# Tuning an antibody Fv against a DUF6455 family protein

The starting design was an antibody Fv set against a mostly helical surface of a DUF6455 family protein from Celeribacter sp.

Target sequence: MPMSVNPTFRGHSMLLSEMAETLGVDLAGAVRRGDIAPLDLVNRVYRCQSCSSPDICSKFIAAHKQTGARLAPCYCRNKEALEQMARVEATPSTRARSDKR

Starting design: VH: DVQLQESGPSLVKPSQTLSLTCSVTGDSVTNGLWSWIRKFPGNRLEYMGYVLQEGFIHYNPSLKSRISITRDTSKNQYYLDLNSVTTEDTATYYCANLHRGYWGQGTLVTVSA VL: DIVLTQSPATLSVTPGNSVSLSCRASQSVSDDLHWYQQKSHESPRLLIKYASTRASGIPSRFRGRGRGTRFRLSINSVETEDFGMYFCQQDRTTPLTFGGGTKLEIK

Predicted starting complex, target first:
């Protein structure tokens, strides 16, 4: 998908995806699988747009590009949501247990 | 500056379709979440539906069989159609981007024989 | 549907005094709870987003707090321009819902 000409929304959508990747979250895959509701995703982007720390967010992502990170930075307005998604992806049997087969 | 403006009829007869247009300037209707909200007499606000940047649409289940929301990105507009109206649909109708705090000025639509 | 219950329905206050408005959700909305002001014959104005973040241009006398099911909007030293309706709104879960409102009026 080409970059948006509106940098405010799409720019933060990209930043959110990069932070997710740094935490081991496949956000694009979660969207395709329907694991995240469309409204919830849009809210995550709007929360990112209200963040006062986009520059240090970008630096955090760059610093952890090769190693990844276990936790989002404390200033991230999506910290809890992203860390919860990371826990779910790190625990493959969690989905099967939730289904109660 | 971002501006939203509703346009359409102010009087609609029962059983007809209410059709409204939201014209947006200063931002693209492809960016984020664009909604229709109505305010009934007595100050009750009701969410009607929205369209998201990827074209996802959601309707309030209370209106699902009667409501349609569409957009025209080349005109930077989005639309509300509400079918089979009754006097209970009399309200002030707003288009809005709730997350950014952008609202149109509202248009009163009266449903009356 | 998530029901948002606002209280009180009407709050009378002398300008210069402070007030607190309540919004309770029927189930957790985390902090996906927003506050609007609407004056007579005007469109709603976004005051607080995500429970506690003031929207652009909103005076510091407006403060929001809360998480989960219990939220408050405080207005320190109410000014004459603050009178009107106040609504909470959630977008955690579809359909989006609004509270019934609190009318802030001059005492």
């Amino acid at each position: 998908m080409p970059m948006s000409v509106n940098p405010t929304f799409r720019g933060h959508s990209m930043l959110l995806s990069e932070m997710a990747e740094t935490l081991g979250v496949d956000l694009a895959g979660a969207v395709r699988r329907g694991d995240i509701a469309p409204l919830d995703l849009v809210n995550r982007v709007y929360r990112c747009q209200s963040c006062s720390s986009p520059d240090i967010c970008s630096k955090f992502i760059a610093a952890h590009k090769q190693t990844g990170a276990r936790l989002a930075p404390c200033y991230c307005r999506n910290k809890e949501a992203l860390e919860q998604m990371a826990r779910v992806e790190a625990t493959p049997s969690t989905r099967a247990r939730s289904d109660k087969r | 500056d971002v501006q939203l403006q509703e346009s359409g009829p102010s009087l609609v007869k029962p059983s007809q379709t209410l059709s409204l247009t939201c014209s947006v300037t200063g931002d693209s209707v492809t960016n984020g979440l664009w909604s229709w909200i109505r305010k009934f007499p007595g100050n009750r606000l009701e969410y009607m539906g929205y369209v998201l940047q990827e074209g996802f649409i959601h309707y309030n289940p209370s209106l699902k069989s009667r409501i349609s929301i569409t957009r025209d990105t080349s005109k930077n507009q989005y639309y509300l159609d509400l079918n089979s109206v009754t006097t209970e649909d009399t309200a002030t109708y707003y288009c809005a981007n709730l997350h950014r705090g952008y609202w149109g000025q509202g248009t009163l639509v009266t449903v009356s024989a | 549907d998530i029901v948002l219950t606002q209280s009180p329905a009407t709050l009378s206050v002398t300008p210069g005094n402070s007030v607190s408005l309540s919004c309770r959700a029927s189930q957790s909305v985390s902090d996906d709870l927003h506050w609007y002001q609407q004056k007579s014959h005007e469109s709603p104005r976004l005051l607080i987003k995500y429970a506690s973040t003031r929207a652009s241009g909103i005076p510091s006398r407006f403060r929001g707090r809360g998480r989960g099911t219990r939220f408050r909007l405080s207005i320190n030293s109410v000014e004459t321009e603050d009178f009107g309706m106040y609504f909470c709104q959630q977008d955690r879960t579809t359909p989006l819902t609004f509270g019934g409102g609190t009318k802030l009026e001059i005492k």

Residues are numbered sequentially along each chain, not by an antibody scheme. All structures and changes in binding described here were computed, with nothing measured at the bench.

The heavy chain covered the target's hydrophobic Phe9, Pro38, Leu39 and Val42, while its CDR-H3 gathered around Tyr46. The light chain met a more charged face, pairing aspartates with target Arg44 and Arg47 and a framework arginine with Glu80. Both chains hydrogen-bonded to target Asn43.

## Round 1: light-chain T94S

T94S, in CDR-L3, ranked lower than the starting design. Light-chain Thr94 had rested against target Leu39, and serine lacks its methyl group. That small hydrophobic contact may have mattered, but the variant could not be placed reliably enough to tell.

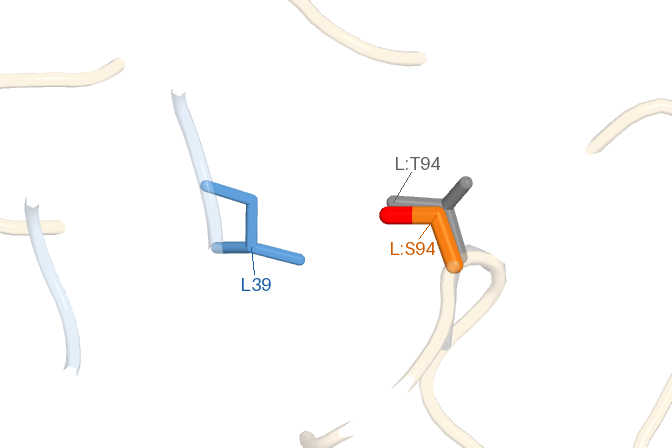
Light-chain T94S beside target Leu39, with the old side chain in gray, the new one in orange and the target in blue. In every panel, a dashed line is a polar contact in that particular model; the text follows the consensus of the predictions, so the two can differ.

## Round 2: heavy-chain G32S and H99S

Together, G32S in CDR-H1 and H99S in CDR-H3 were predicted to destabilize the complex. Heavy-chain Gly32 had only grazed target Phe9 and Tyr46, whereas His99 had hydrogen-bonded to Asn43 and packed against Tyr46. No dependable pose emerged, and this round could not separate the two changes.

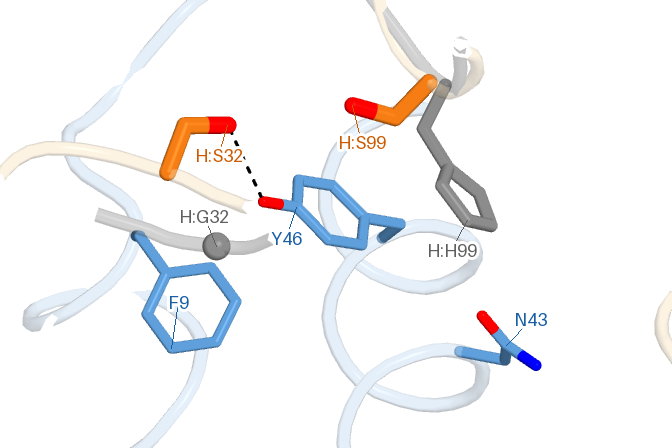
Heavy-chain G32S and H99S with target Phe9, Asn43 and Tyr46.

## Round 3: heavy-chain Q53D

Q53D, in CDR-H2, was predicted to be tolerated, ranking about level with the incumbent. The shorter aspartate touched target Asn6 instead of Phe9. Light-chain Asp91 gained a hydrogen bond to target Asn43, while heavy-chain Asn97 lost one to Tyr46, so the exchanges may have balanced. The starting design stayed.

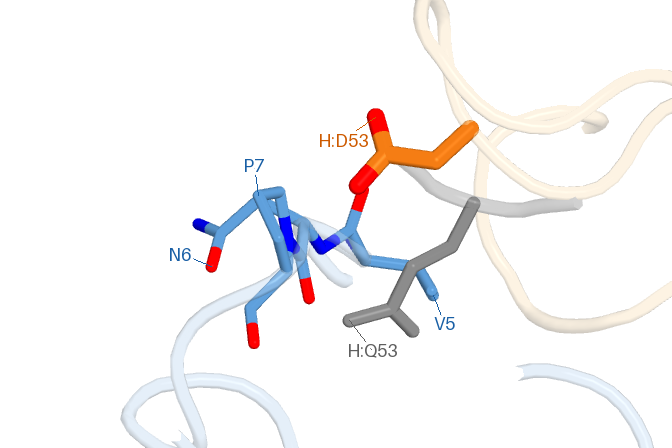
Heavy-chain Q53D near target Val5, Asn6 and Pro7, with the old binder laid onto the new pose.

## Round 4: heavy-chain G32P and light-chain T53I

The pairing of G32P in CDR-H1 with T53I in CDR-L2 ranked lower. Proline restricts the backbone where glycine had left it free, and isoleucine cannot make the hydrogen bond that light-chain Thr53 had offered target Arg77. Either could have been costly; the uncertain pose left the question open.

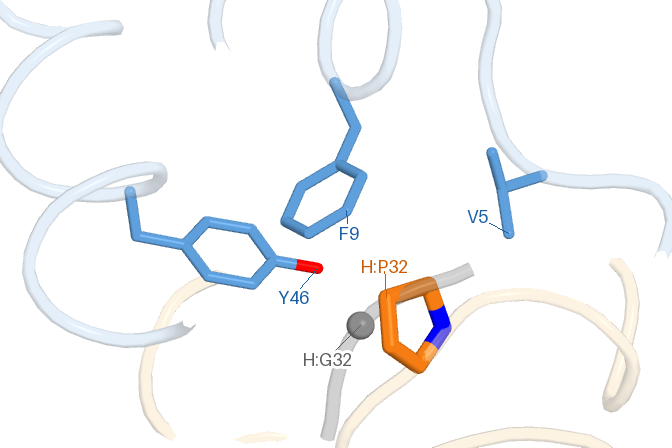
Heavy-chain G32P near target Val5, Phe9 and Tyr46.

## Round 5: heavy-chain H99S

On its own, H99S was predicted to diminish binding, so it could have accounted for the round 2 result. The histidine ring had served as both a polar partner for target Asn43 and a flat surface for Tyr46. Serine is probably too short for both jobs, although no trustworthy pose was available to confirm this.

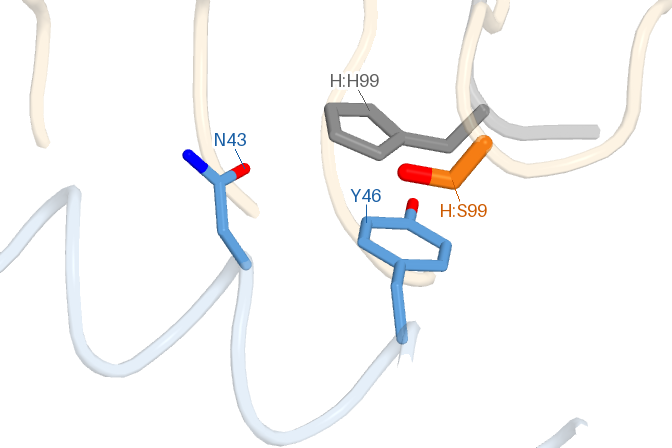
Heavy-chain H99S with target Asn43 and Tyr46.

## Round 6: heavy-chain N31Y

N31Y, in CDR-H1, was predicted to boost binding and became the incumbent. Asparagine had packed against target Phe9. Tyrosine kept that contact and extended to Arg10, adding packing and a hydrogen bond. A large ring with a polar tip plausibly suits these aromatic and charged neighbours. The gain came even though light-chain Tyr50 lost its hydrogen bond to target Asn43.

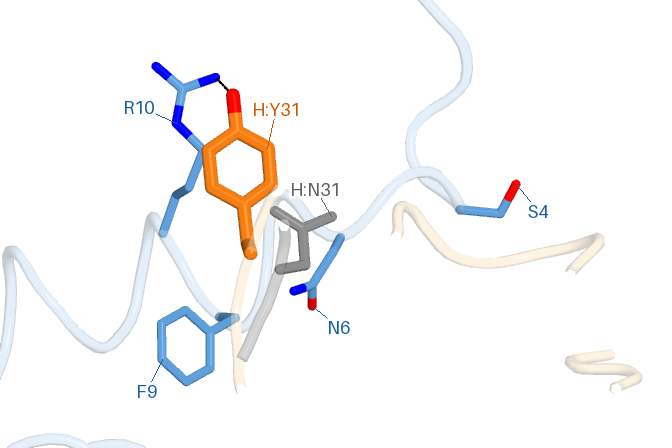
Heavy-chain N31Y with target Ser4, Asn6, Phe9 and Arg10.

## Round 7: light-chain D31Y

D31Y, in CDR-L1, ranked far lower than the new incumbent. Light-chain Asp31 had formed a salt bridge with target Arg47, against which tyrosine merely packed. The pose also shifted, pulling heavy-chain Tyr31 off target Phe9 and Arg10. Much of the cost may have come from that distant loss.

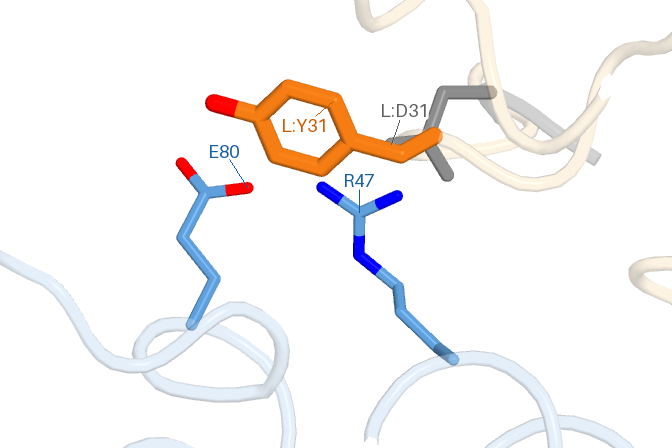
Light-chain D31Y with target Arg47 and Glu80.

## Round 8: light-chain Y50W and T94A

Combining Y50W in CDR-L2 with T94A in CDR-L3 was predicted to stabilize the complex, and both were carried forward. Light-chain Tyr50 had packed against target Arg47 and hydrogen-bonded to its backbone. The broader tryptophan lay across Tyr46, Arg47 and Ser50, while light-chain Thr53 lost its bond to target Arg77.

Light-chain Thr94 was by then only brushing target Leu39, as was the alanine that replaced it. The wider aromatic surface is a tempting explanation, but neither change was tried alone.

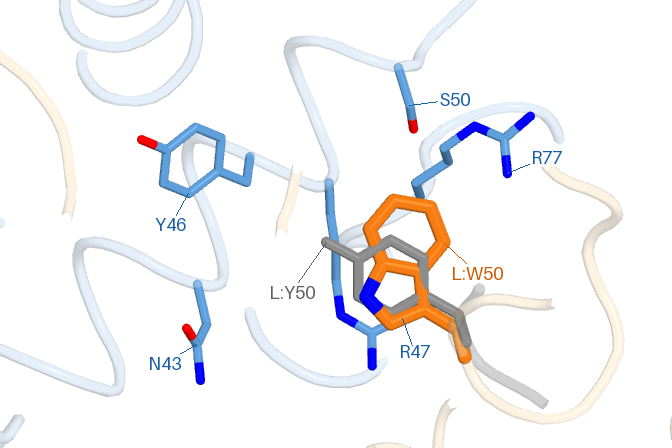
Light-chain Y50W with target Asn43, Tyr46, Arg47, Ser50 and Arg77.

## Round 9: heavy-chain Y31K

Y31K was predicted to be severely damaging. Where tyrosine had engaged target Phe9 and Arg10, lysine found no lasting partner, perhaps because it lacks a ring and shares the arginine's charge. Heavy-chain Leu33 and Asn97 also lost their hydrogen bonds to target Tyr46, and Leu33 left Val42. New contacts from heavy-chain His99 to Val42 and from the light chain to Glu80 evidently did not compensate.

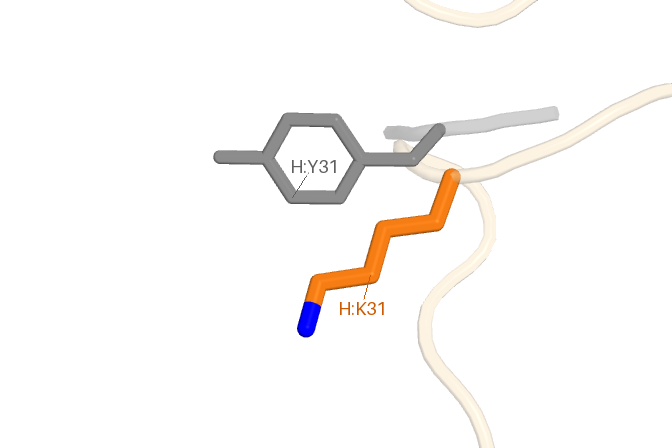
Heavy-chain Y31K, with the old binder laid onto the new pose and no target residue near enough to draw.

## Round 10: heavy-chain L52N

With L52N in CDR-H2, the design ranked far lower. Heavy-chain Leu52 had nestled against target Pro38 and Val42, whose nonpolar side chains offer an amide no hydrogen-bonding partner. That mismatch is the likely cause, though the variant's placement was too uncertain to inspect.

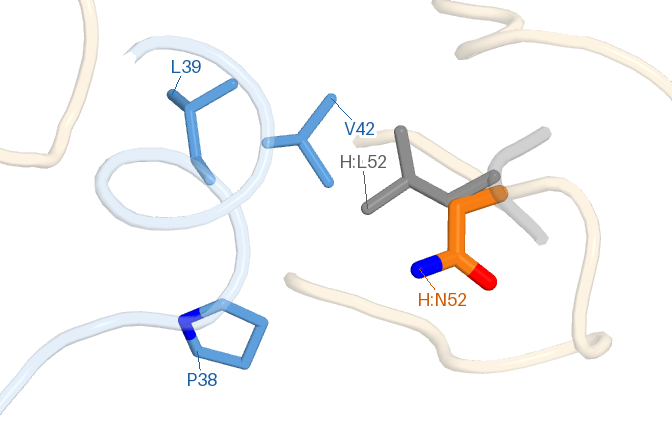
Heavy-chain L52N with target Pro38, Leu39 and Val42.

## Round 11: light-chain D31Y

Applied to the incumbent from round 8, D31Y left predicted binding essentially unchanged and was not kept. In place of the salt bridge, tyrosine both packed against target Arg47 and hydrogen-bonded to it. Light-chain Thr53 regained target Arg77, but light-chain Asp32 lost its salt bridge to Arg47 and heavy-chain Leu33 slipped off Val42. The contrast with round 7 shows how much a predicted effect can depend on the surrounding design.

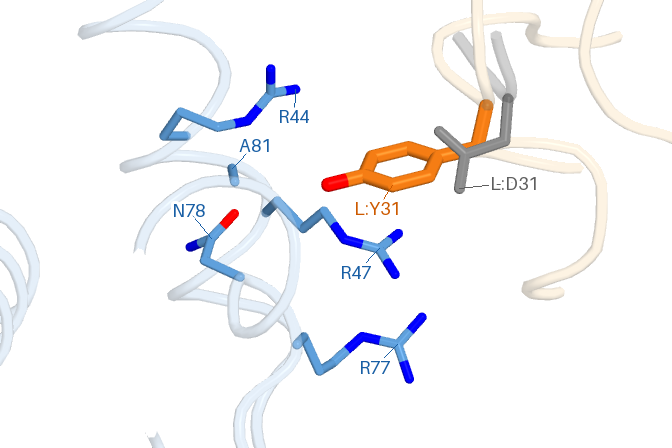
Light-chain D31Y with target Arg44, Arg47, Arg77, Asn78 and Ala81.

## Round 12: light-chain D91T

D91T, in CDR-L3, was predicted to be advantageous and gave a new incumbent. The backbone hydrogen bond to target Asn43 survived the swap. Light-chain Trp50 gained packing against Asn43 and lost it against Ser50, while heavy-chain His99 stopped packing on Asn43. These trades do not clearly explain the gain; a neutral side chain may simply be easier to bury here than a charged one.

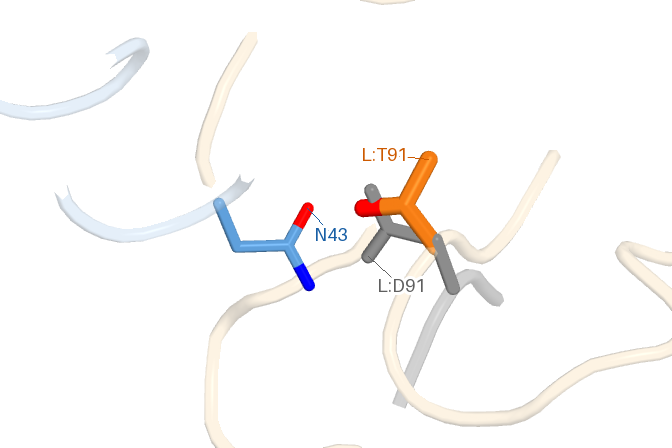
Light-chain D91T beside target Asn43.

## Round 13: heavy-chain Y50K and F56Y

Y50K and F56Y, both in CDR-H2, were together predicted to destabilize the complex sharply. The original rings had covered target Leu39 and Pro38, respectively. In a different pose, heavy-chain Lys50 formed a salt bridge with target Asp35 and a hydrogen bond to the Arg33 backbone. Heavy-chain Tyr56 packed against target Ala37, Leu39 and Asp40 and hydrogen-bonded to Asn43. These new contacts apparently could not replace the original hydrophobic fit.

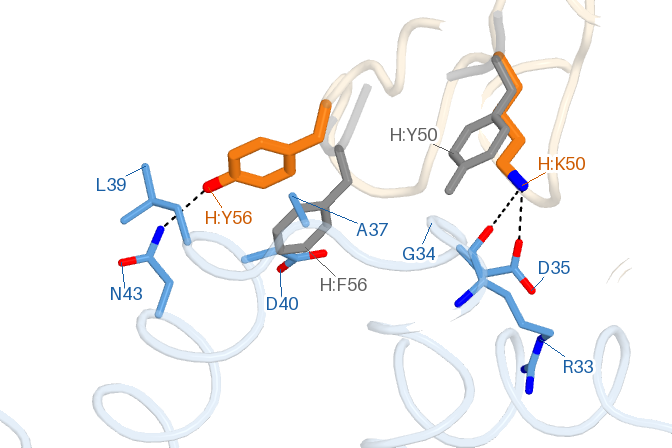
Heavy-chain Y50K and F56Y with target Arg33, Asp35, Leu39, Asn43 and their neighbours, the old binder laid onto the new pose.

## Round 14: heavy-chain F56Y and light-chain D31T

F56Y paired with D31T in CDR-L1 ranked about the same as the incumbent, which stayed. Heavy-chain Tyr56 packed against target Pro38 just as phenylalanine had, and light-chain Thr31 replaced the salt bridge to Arg47 with a hydrogen bond. That F56Y was tolerated here points to Y50K as the likelier source of trouble in round 13.

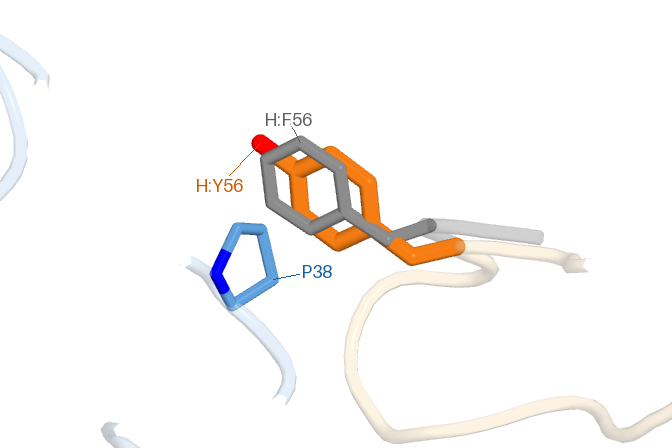
Heavy-chain F56Y beside target Pro38.

## Round 15: heavy-chain F56M

F56M was predicted to be tolerated but brought no gain, and was set aside. Methionine took over the packing against target Pro38, suggesting that a nonpolar surface suffices without a ring. Heavy-chain Tyr50 lost its contact with target Leu39 at no evident cost.

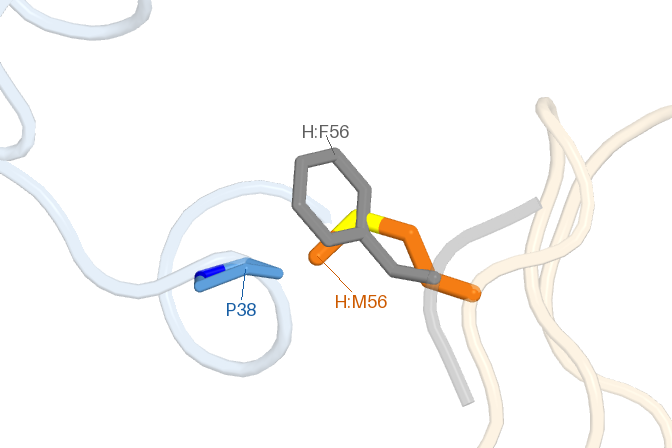
Heavy-chain F56M beside target Pro38.

## The resulting design

The best design was the incumbent from round 12, carrying heavy-chain N31Y and light-chain Y50W, D91T and T94A. It ranked far higher than the start, and its interface was predicted with moderate confidence.

Final design: VH: DVQLQESGPSLVKPSQTLSLTCSVTGDSVTYGLWSWIRKFPGNRLEYMGYVLQEGFIHYNPSLKSRISITRDTSKNQYYLDLNSVTTEDTATYYCANLHRGYWGQGTLVTVSA VL: DIVLTQSPATLSVTPGNSVSLSCRASQSVSDDLHWYQQKSHESPRLLIKWASTRASGIPSRFRGRGRGTRFRLSINSVETEDFGMYFCQQTRTAPLTFGGGTKLEIK

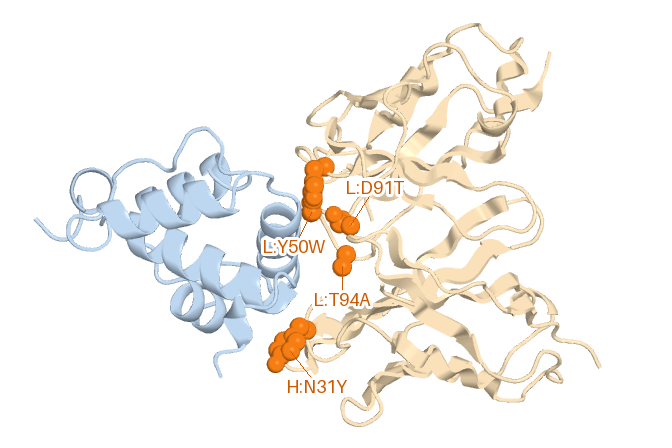
The whole final complex, with the target in pale blue, the binder in pale orange and the side chains that differ from the start as orange spheres.

## What this target wants from a binder

On the heavy chain, the predictions favored tyrosine at position 31 against target Phe9 and Arg10, leucine at 52 against Pro38 and Val42, and histidine at 99 between Asn43 and Tyr46. Leu33, Asn97 and Arg100 completed the modelled hold on Tyr46. Position 56 accepted phenylalanine, tyrosine or methionine beside Pro38.

On the light chain, they favored a neutral threonine at 91 beside target Asn43, and tryptophan at 50 along the Asn43 to Ser50 helix, although it was only tried together with Ala94. Aspartates at 31 and 32 matched the target's arginines, but in later designs position 31 also accepted neutral side chains that hydrogen-bonded to Arg47.

The predictions argued against lysine at heavy-chain 31 and probably 50, asparagine at heavy-chain 52, and serine at heavy-chain 99 or light-chain 94. Replacing heavy-chain Gly32 was never favored, though it was never tried alone. Overall, they favored keeping the hydrophobic patch covered and holding the pose steady, with broad rings laid against the target's aromatic and arginine side chains.